Client: The target is a YhcH/YjgK/YiaL family protein: MIVSSLQAWPAQQAAFHPAIRQALAFIASQDFQRFAPGKIDLIPGKLFCLLQEMESVPFAQARPESHKQFIDIQYLISGEERMGVSRAESGCPRVTEDRTPQQDILFWHVEDEETQITLKPGMFAVFFPQDIHRPCCHPRDGERQHIRKAVMKIDRALLEEGL

The starting nanobody, numbered sequentially along its chain, is: EVQLQASGGGFVQPGGSLRLSCAASGALFDNSIIGWFRQAPGKEREFVSAILLLGGTFHYYADSVKGRFTISRDNSKNTVYLQMNSLRAEDTATYYCAWHDLARLSGDYLYWGQGTQVTVSS

Here is the predicted structure of the unmutated complex.
Amino acid sequence: MIVSSLQAWPAQQAAFHPAIRQALAFIASQDFQRFAPGKIDLIPGKLFCLLQEMESVPFAQARPESHKQFIDIQYLISGEERMGVSRAESGCPRVTEDRTPQQDILFWHVEDEETQITLKPGMFAVFFPQDIHRPCCHPRDGERQHIRKAVMKIDRALLEEGL
Amino acid sequence: EVQLQASGGGFVQPGGSLRLSCAASGALFDNSIIGWFRQAPGKEREFVSAILLLGGTFHYYADSVKGRFTISRDNSKNTVYLQMNSLRAEDTATYYCAWHDLARLSGDYLYWGQGTQVTVSS
Repeated sequence: MIVSSLQAWPAQQAAFHPAIRQALAFIASQDFQRFAPGKIDLIPGKLFCLLQEMESVPFAQARPESHKQFIDIQYLISGEERMGVSRAESGCPRVTEDRTPQQDILFWHVEDEETQITLKPGMFAVFFPQDIHRPCCHPRDGERQHIRKAVMKIDRALLEEGL
Repeated sequence: EVQLQASGGGFVQPGGSLRLSCAASGALFDNSIIGWFRQAPGKEREFVSAILLLGGTFHYYADSVKGRFTISRDNSKNTVYLQMNSLRAEDTATYYCAWHDLARLSGDYLYWGQGTQVTVSS
């Protein structure tokens, strides 16, 4: 998992794989104020963007999830979003639902204490396949947010092949 | 006004090679995607290869062509090439080039060239 912002990441570029840098460059080039929710295919089956709009939920109501095929870059456009994060390799989390291969998503039960992060507008998080994340949570208990975010999906194979 | 001219198709035996060209006029290659798609009779159009020009130059290939096809460009001629090696019968299709302006958040390629036929047969 990587957490940063569009303001900070250019000085940190050496820490990012070229495929991740390209996806961040795409996000940085867009004016999201003019776009409706939807899907944008950049490279079919390999690189796409989901523009999402939703209301946050209480932490306990959100479902921990992970992805097998795609790496996520979740960029917050507006609102505030709290996320819980756990390690799939730790052996404590358990898969409760596997929707692959039809959908690239697994749902988990996480009993132990989760690492919590809060994204504010301009911040992003990179989630790799082992990064279990509980998305869409209120930033503070009882504080509902209207969230707008861009989710870049990068085929993990692109990180294994070089660009 | 954007215009794309695809050329270089033809007949070739299995194991042979062809080079497709896509000449663009009125298209700015900066902040864009230039790609190749193909459509065999009775099948849907499928992605073959693309160059993405944003924060650098990036090359993408469909899994079915990776290692056999190479996409490249010539900036001085505003032209994109698809070098197709080790051709197989399943590569037989009409090949189309397309251009997409990354300043527009659209789900599809906005401009398409005329197709060029590639036939791989004994």

Consultant: Every structure and binding outcome here is a prediction from modelling, not a measurement.

Client: Would S106T with G107R, both in the binder's CDR3, be a step backward?

Consultant: No, a predicted step forward, and this design becomes the running best. Position 106 only grazes target I40 either way. Glycine 107 has no stable contact, whereas arginine hydrogen-bonds to the backbone of target A36 and P37 and rests against G38. Binder Y109 also gains a hydrogen bond to target L42's backbone. These added bonds plausibly help, though neither mutation is tested alone.

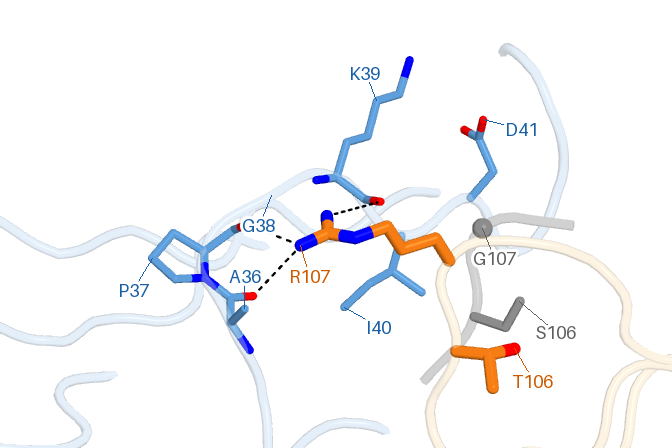
S106T and G107R beside target A36 to D41, with old side chains gray, new ones orange and target residues blue. Each close-up shows one of several predicted models, with close polar atoms joined by dashes; the discussion ignores those that don't recur across predictions.

Client: For L52I with L54Y, in CDR2, which way does binding move?

Consultant: Downward in the prediction. Isoleucine 52 keeps leucine's contacts with target Q22 and I43. Tyrosine 54 still lies against the target helix, but trades a backbone hydrogen bond to Q22 for a bond to A25's backbone. Binder L105 also loses target F32. The trade may be a poor one.

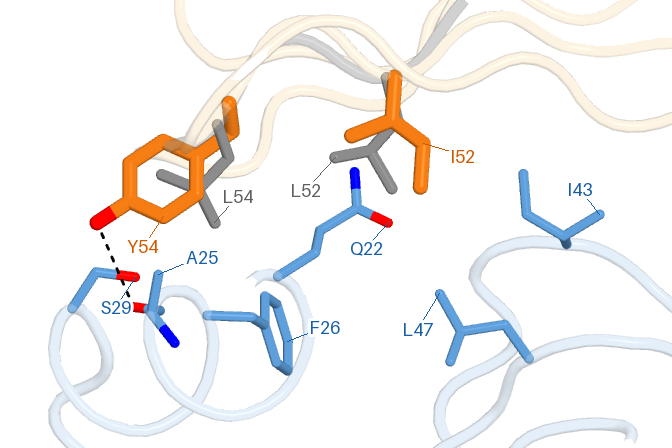
L52I and L54Y with target Q22, A25, F26, S29 and I43.

Client: Does L52Q with F58L, also in CDR2, make the binder less effective?

Consultant: Yes, it is predicted to be much less effective. Glutamine 52 hydrogen-bonds to target Q22 but gives up I43, and leucine 58 shifts from target P18 to A19. Binder L105 loses target F26 and F35. The new polar bond apparently cannot make up for the lost nonpolar packing.

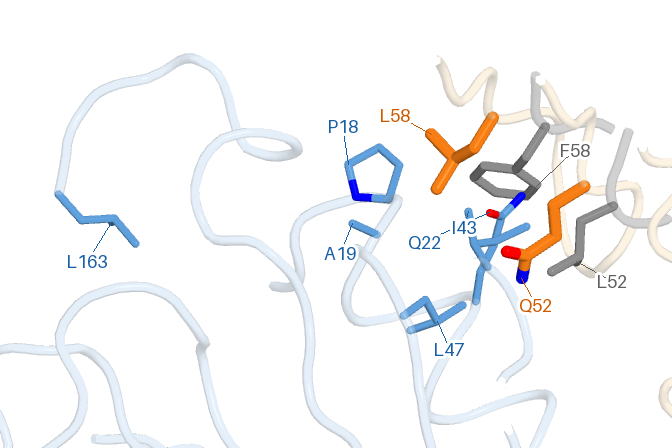
L52Q and F58L with target P18, A19, Q22 and I43.

Client: I only have budget for improvements. Does I33V, in CDR1, with F58L qualify?

Consultant: It doesn't; predicted binding is about flat, so the running best stands. The shorter valine hardly reaches target L42 and I43, which isoleucine packs against. Leucine 58 keeps target P18 and Q22 and adds A19, while binder G56 gains a backbone hydrogen bond to Q22. Gains and losses may cancel.

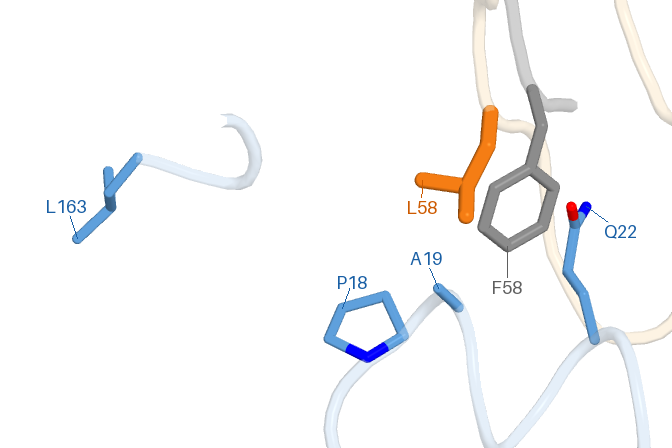
F58L with target P18, A19 and Q22.

Client: Does L105P, in CDR3, represent an improvement?

Consultant: Yes, a predicted improvement, and it becomes the running best. Proline keeps leucine's contacts with target F26, Q30, F35 and I40, dropping only F32. Binder L102 loses target F26 and binder R107 loses target A36 and G38, so added contact is not the explanation. Proline's ring may instead hold the loop in a suitable shape.

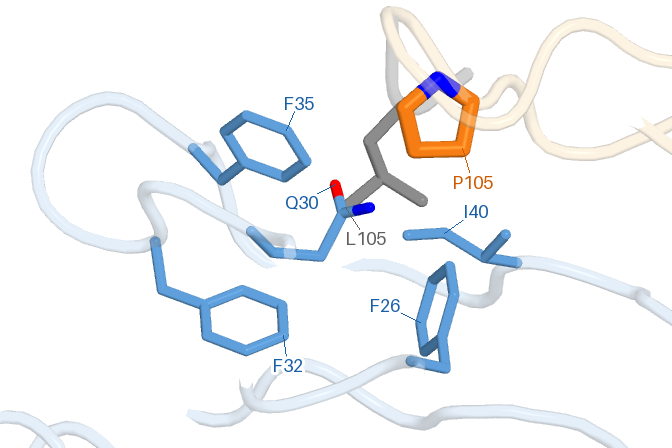
L105P with target F26, Q30, F32, F35 and I40.

Client: Would R107N be a step backward?

Consultant: Yes, predicted binding worsens sharply. In the running best, the backbone of R107 hydrogen-bonds to the backbone of target D41. Asparagine loses that bond and merely brushes target K39, while binder P105 loses target F26 and Q30. Position 107 seems to influence how the surrounding loop sits.

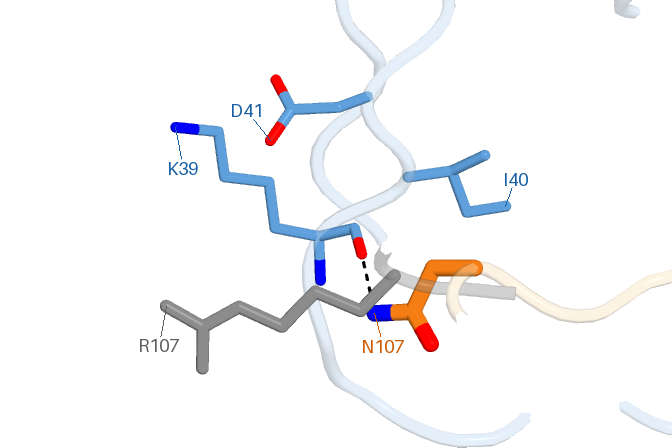
R107N with target K39, I40 and D41.

Client: Which way does L102V, in CDR3, move binding?

Consultant: Downward, as modelled. Valine keeps the backbone hydrogen bond to target Q30 and even adds contact with F26, though binder L52 loses target I43. The contacts don't clearly explain the decline.

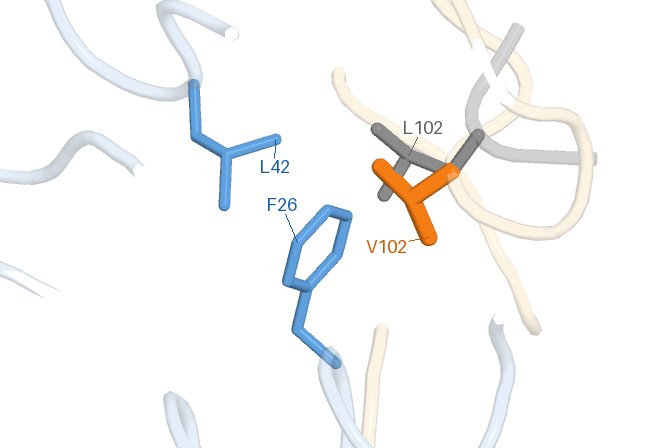
L102V with target F26 and L42.

Client: Does I33R with L52E make the binder less effective?

Consultant: Yes, far less effective in the prediction, with no reliable bound arrangement. Binder I33 normally lies against target L42 and I43, and binder L52 against target Q22 and I43. Burying charges on that largely nonpolar surface is probably costly.

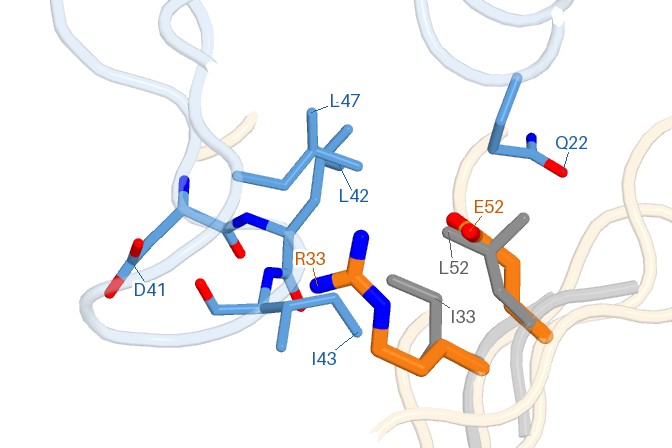
I33R and L52E overlaid on the earlier design's pose, with target Q22, L42 and I43.

Client: Does F58I qualify for my budget?

Consultant: It doesn't; predicted binding drops steeply. Isoleucine keeps phenylalanine's contacts with target P18 and Q22 and adds A19, much as leucine can. Elsewhere, however, the binder loses L52's contact with target I43, P105's with target F26 and R107's bond to target D41. Branching close to the backbone may alter how the binder sits.

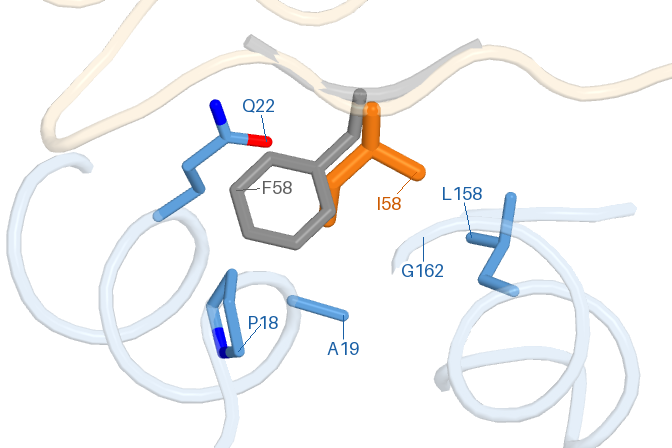
F58I with target P18, A19 and Q22, the old binder overlaid on the new pose.

Client: Is L102F an improvement?

Consultant: No, a large predicted regression. Phenylalanine meets target F26, but the backbone hydrogen bond to Q30 disappears, and binder P105 loses both of those target residues. The bulky ring may crowd its neighbour away.

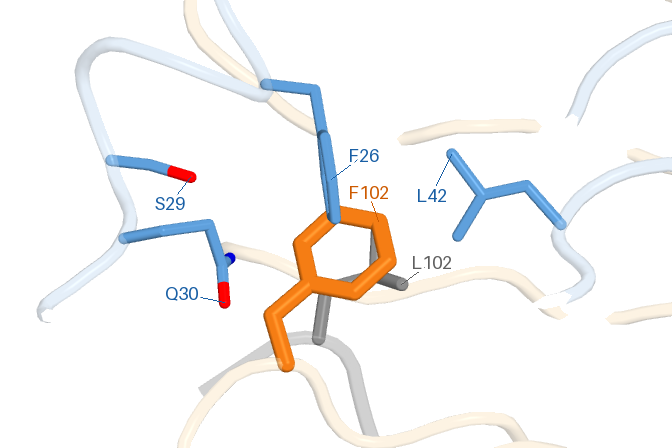
L102F with target F26, S29 and Q30.

Client: Would L54P with F58L be a step backward?

Consultant: Yes, a long one in the prediction, and no dependable pose emerges. Binder L54 normally covers target A25, F26 and S29 and bonds to Q22 through its backbone. Proline restricts the backbone and has no amide hydrogen to donate. It is the likelier culprit, since leucine 58 is tolerated alongside I33V.

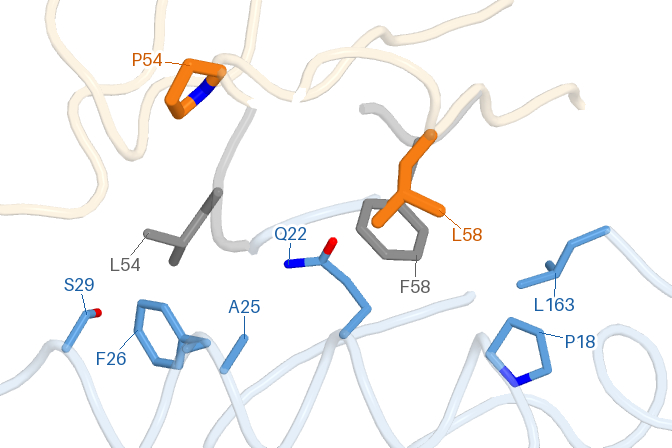
L54P and F58L overlaid on the earlier design's pose, with target P18, Q22, A25 and F26.

Client: For L102S with Y109W, both in CDR3, which way does binding go?

Consultant: Far downward in the prediction, with no trustworthy pose. In the running best, L102 bonds through its backbone to target Q30, and Y109 bonds to the backbone of target L42. Serine removes nonpolar bulk and tryptophan replaces tyrosine's hydroxyl-bearing ring with a larger one; either could be responsible.

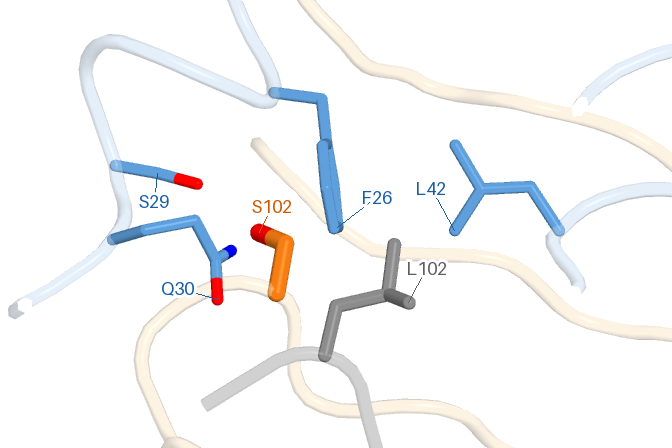
L102S with target F26, S29, Q30 and L42.

Client: Does I33Y with P105W make the binder less effective?

Consultant: Yes, predicted to be much less so. Tyrosine 33 keeps target L42 but loses I43, and tryptophan 105 keeps target F26 and I40 but loses Q30 and F35. The binder shifts, breaking its bonds to the backbone of target D41 and L42. The two large rings together seem too bulky here.

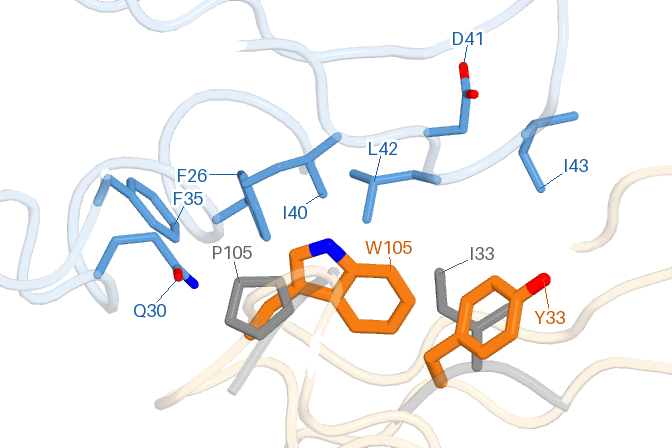
I33Y and P105W with target F26, Q30, F35, I40, L42 and I43.

Client: Does L54W with F58Y make the cut?

Consultant: It doesn't; predicted binding falls a long way, and the binder's placement becomes uncertain. Binder L54 and F58 both lie along the target helix, on either side of Q22. A much larger ring at 54 or an added hydroxyl at 58 may not fit there.

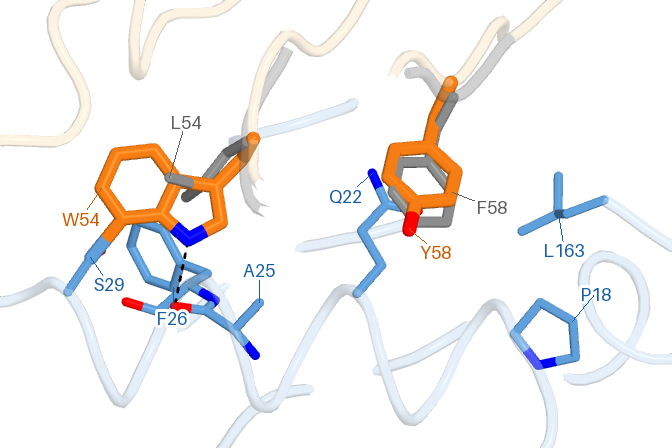
L54W and F58Y with target P18, Q22, A25, F26 and S29.

Client: Is F58D with L102D an improvement?

Consultant: No, a severe predicted regression, without a credible pose. Aspartates replace the ring resting on target P18 and Q22 and the leucine beside target Q30. Both would probably have to shed water with no positive partner to compensate.

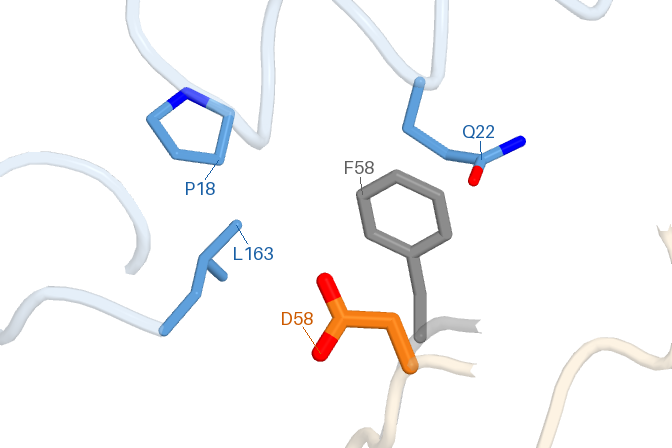
F58D overlaid on the earlier design's pose, with target P18 and Q22.

Client: Would L54P alone be a step backward?

Consultant: Yes, predicted binding worsens greatly. Proline gives up leucine's packing on target A25, F26 and S29 and its backbone bond to Q22, which it now scarcely reaches. The binder shifts, losing D63's salt bridge with target K46 and L102's bond to target Q30. This mutation is damaging even without F58L.

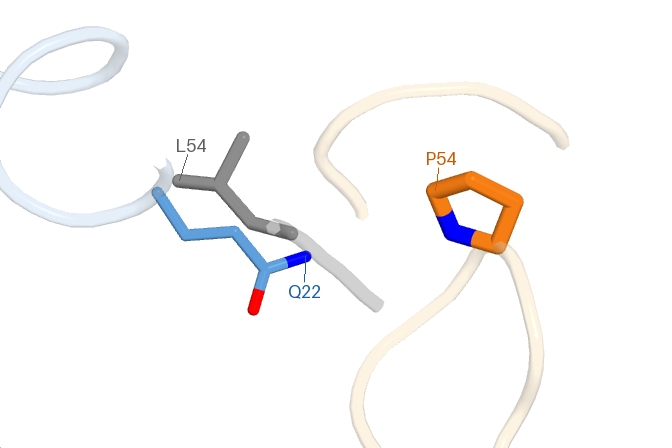
L54P with target Q22, the old binder overlaid on the new pose.

Client: Which way does L52Y with Y109F move binding?

Consultant: Steeply downward, as modelled. Tyrosine 52 keeps target Q22 but exchanges I43 for L47. Phenylalanine 109 lacks the hydroxyl and loses the bond to target L42's backbone. Binder L54's bond to target Q22 and binder R107's to target D41 also go. Losing these anchors probably matters, but the blame cannot be divided.

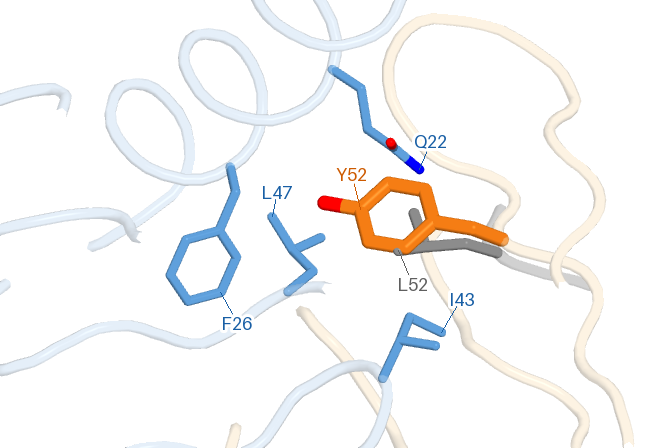
L52Y with target Q22, F26, I43 and L47.

Client: Does F58L with R107P make the binder less effective?

Consultant: No, it is predicted to be more effective, and becomes the running best. Leucine 58 keeps target P18 and Q22 and adds A19. Proline 107 preserves the backbone bond with target D41, which it can accept through its carbonyl. Binder L52, G56 and Y60 all gain hydrogen bonds to target Q22. A closer CDR2 fit and a stiffer CDR3 may both contribute.

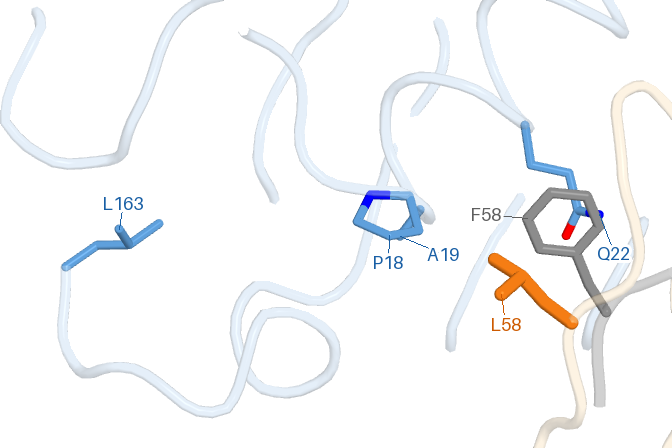
F58L with target P18, A19 and Q22.

Client: Which design is best overall?

Consultant: That last one, carrying F58L, L105P, S106T and G107P relative to the start. It is predicted to bind far better, with a confidently modelled interface: EVQLQASGGGFVQPGGSLRLSCAASGALFDNSIIGWFRQAPGKEREFVSAILLLGGTLHYYADSVKGRFTISRDNSKNTVYLQMNSLRAEDTATYYCAWHDLARPTPDYLYWGQGTQVTVSS

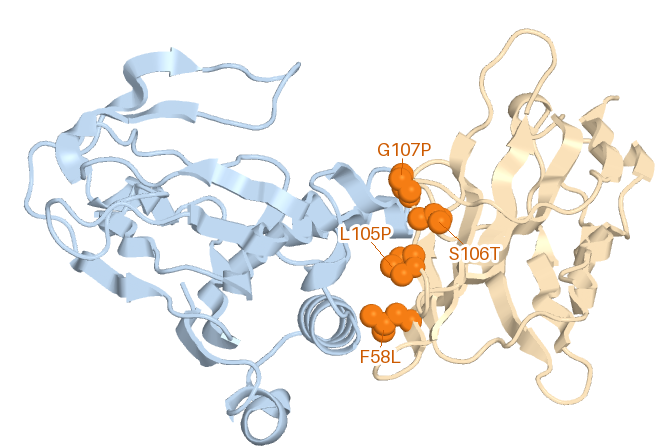
The whole final complex, with the target pale blue, the binder pale orange and side chains that differ from the start as orange spheres.

Client: What does this target want from a binder?

Consultant: Along the target helix, the predictions favor leucines at binder positions 52, 54 and 58, with target Q22 hydrogen-bonded by the CDR2 backbone and binder Y60. Around target L42, I43 and P44, they favor nonpolar cover from binder I33, F37 and F47, with binder D63 pairing with target K46 nearby.

In CDR3 they favor leucine at 102, bonded through its backbone to target Q30, and proline at 105 against target F26, Q30, F35 and I40. Position 107 should keep its backbone bond with target D41, as arginine and proline can, and tyrosine at 109 supplies the bond to target L42.

They disfavor proline at 54, isoleucine at 58, valine or phenylalanine at 102 and asparagine at 107. On evidence from paired mutations, they also disfavor charges on the nonpolar surfaces and bulkier rings at 33, 52, 54 and 105.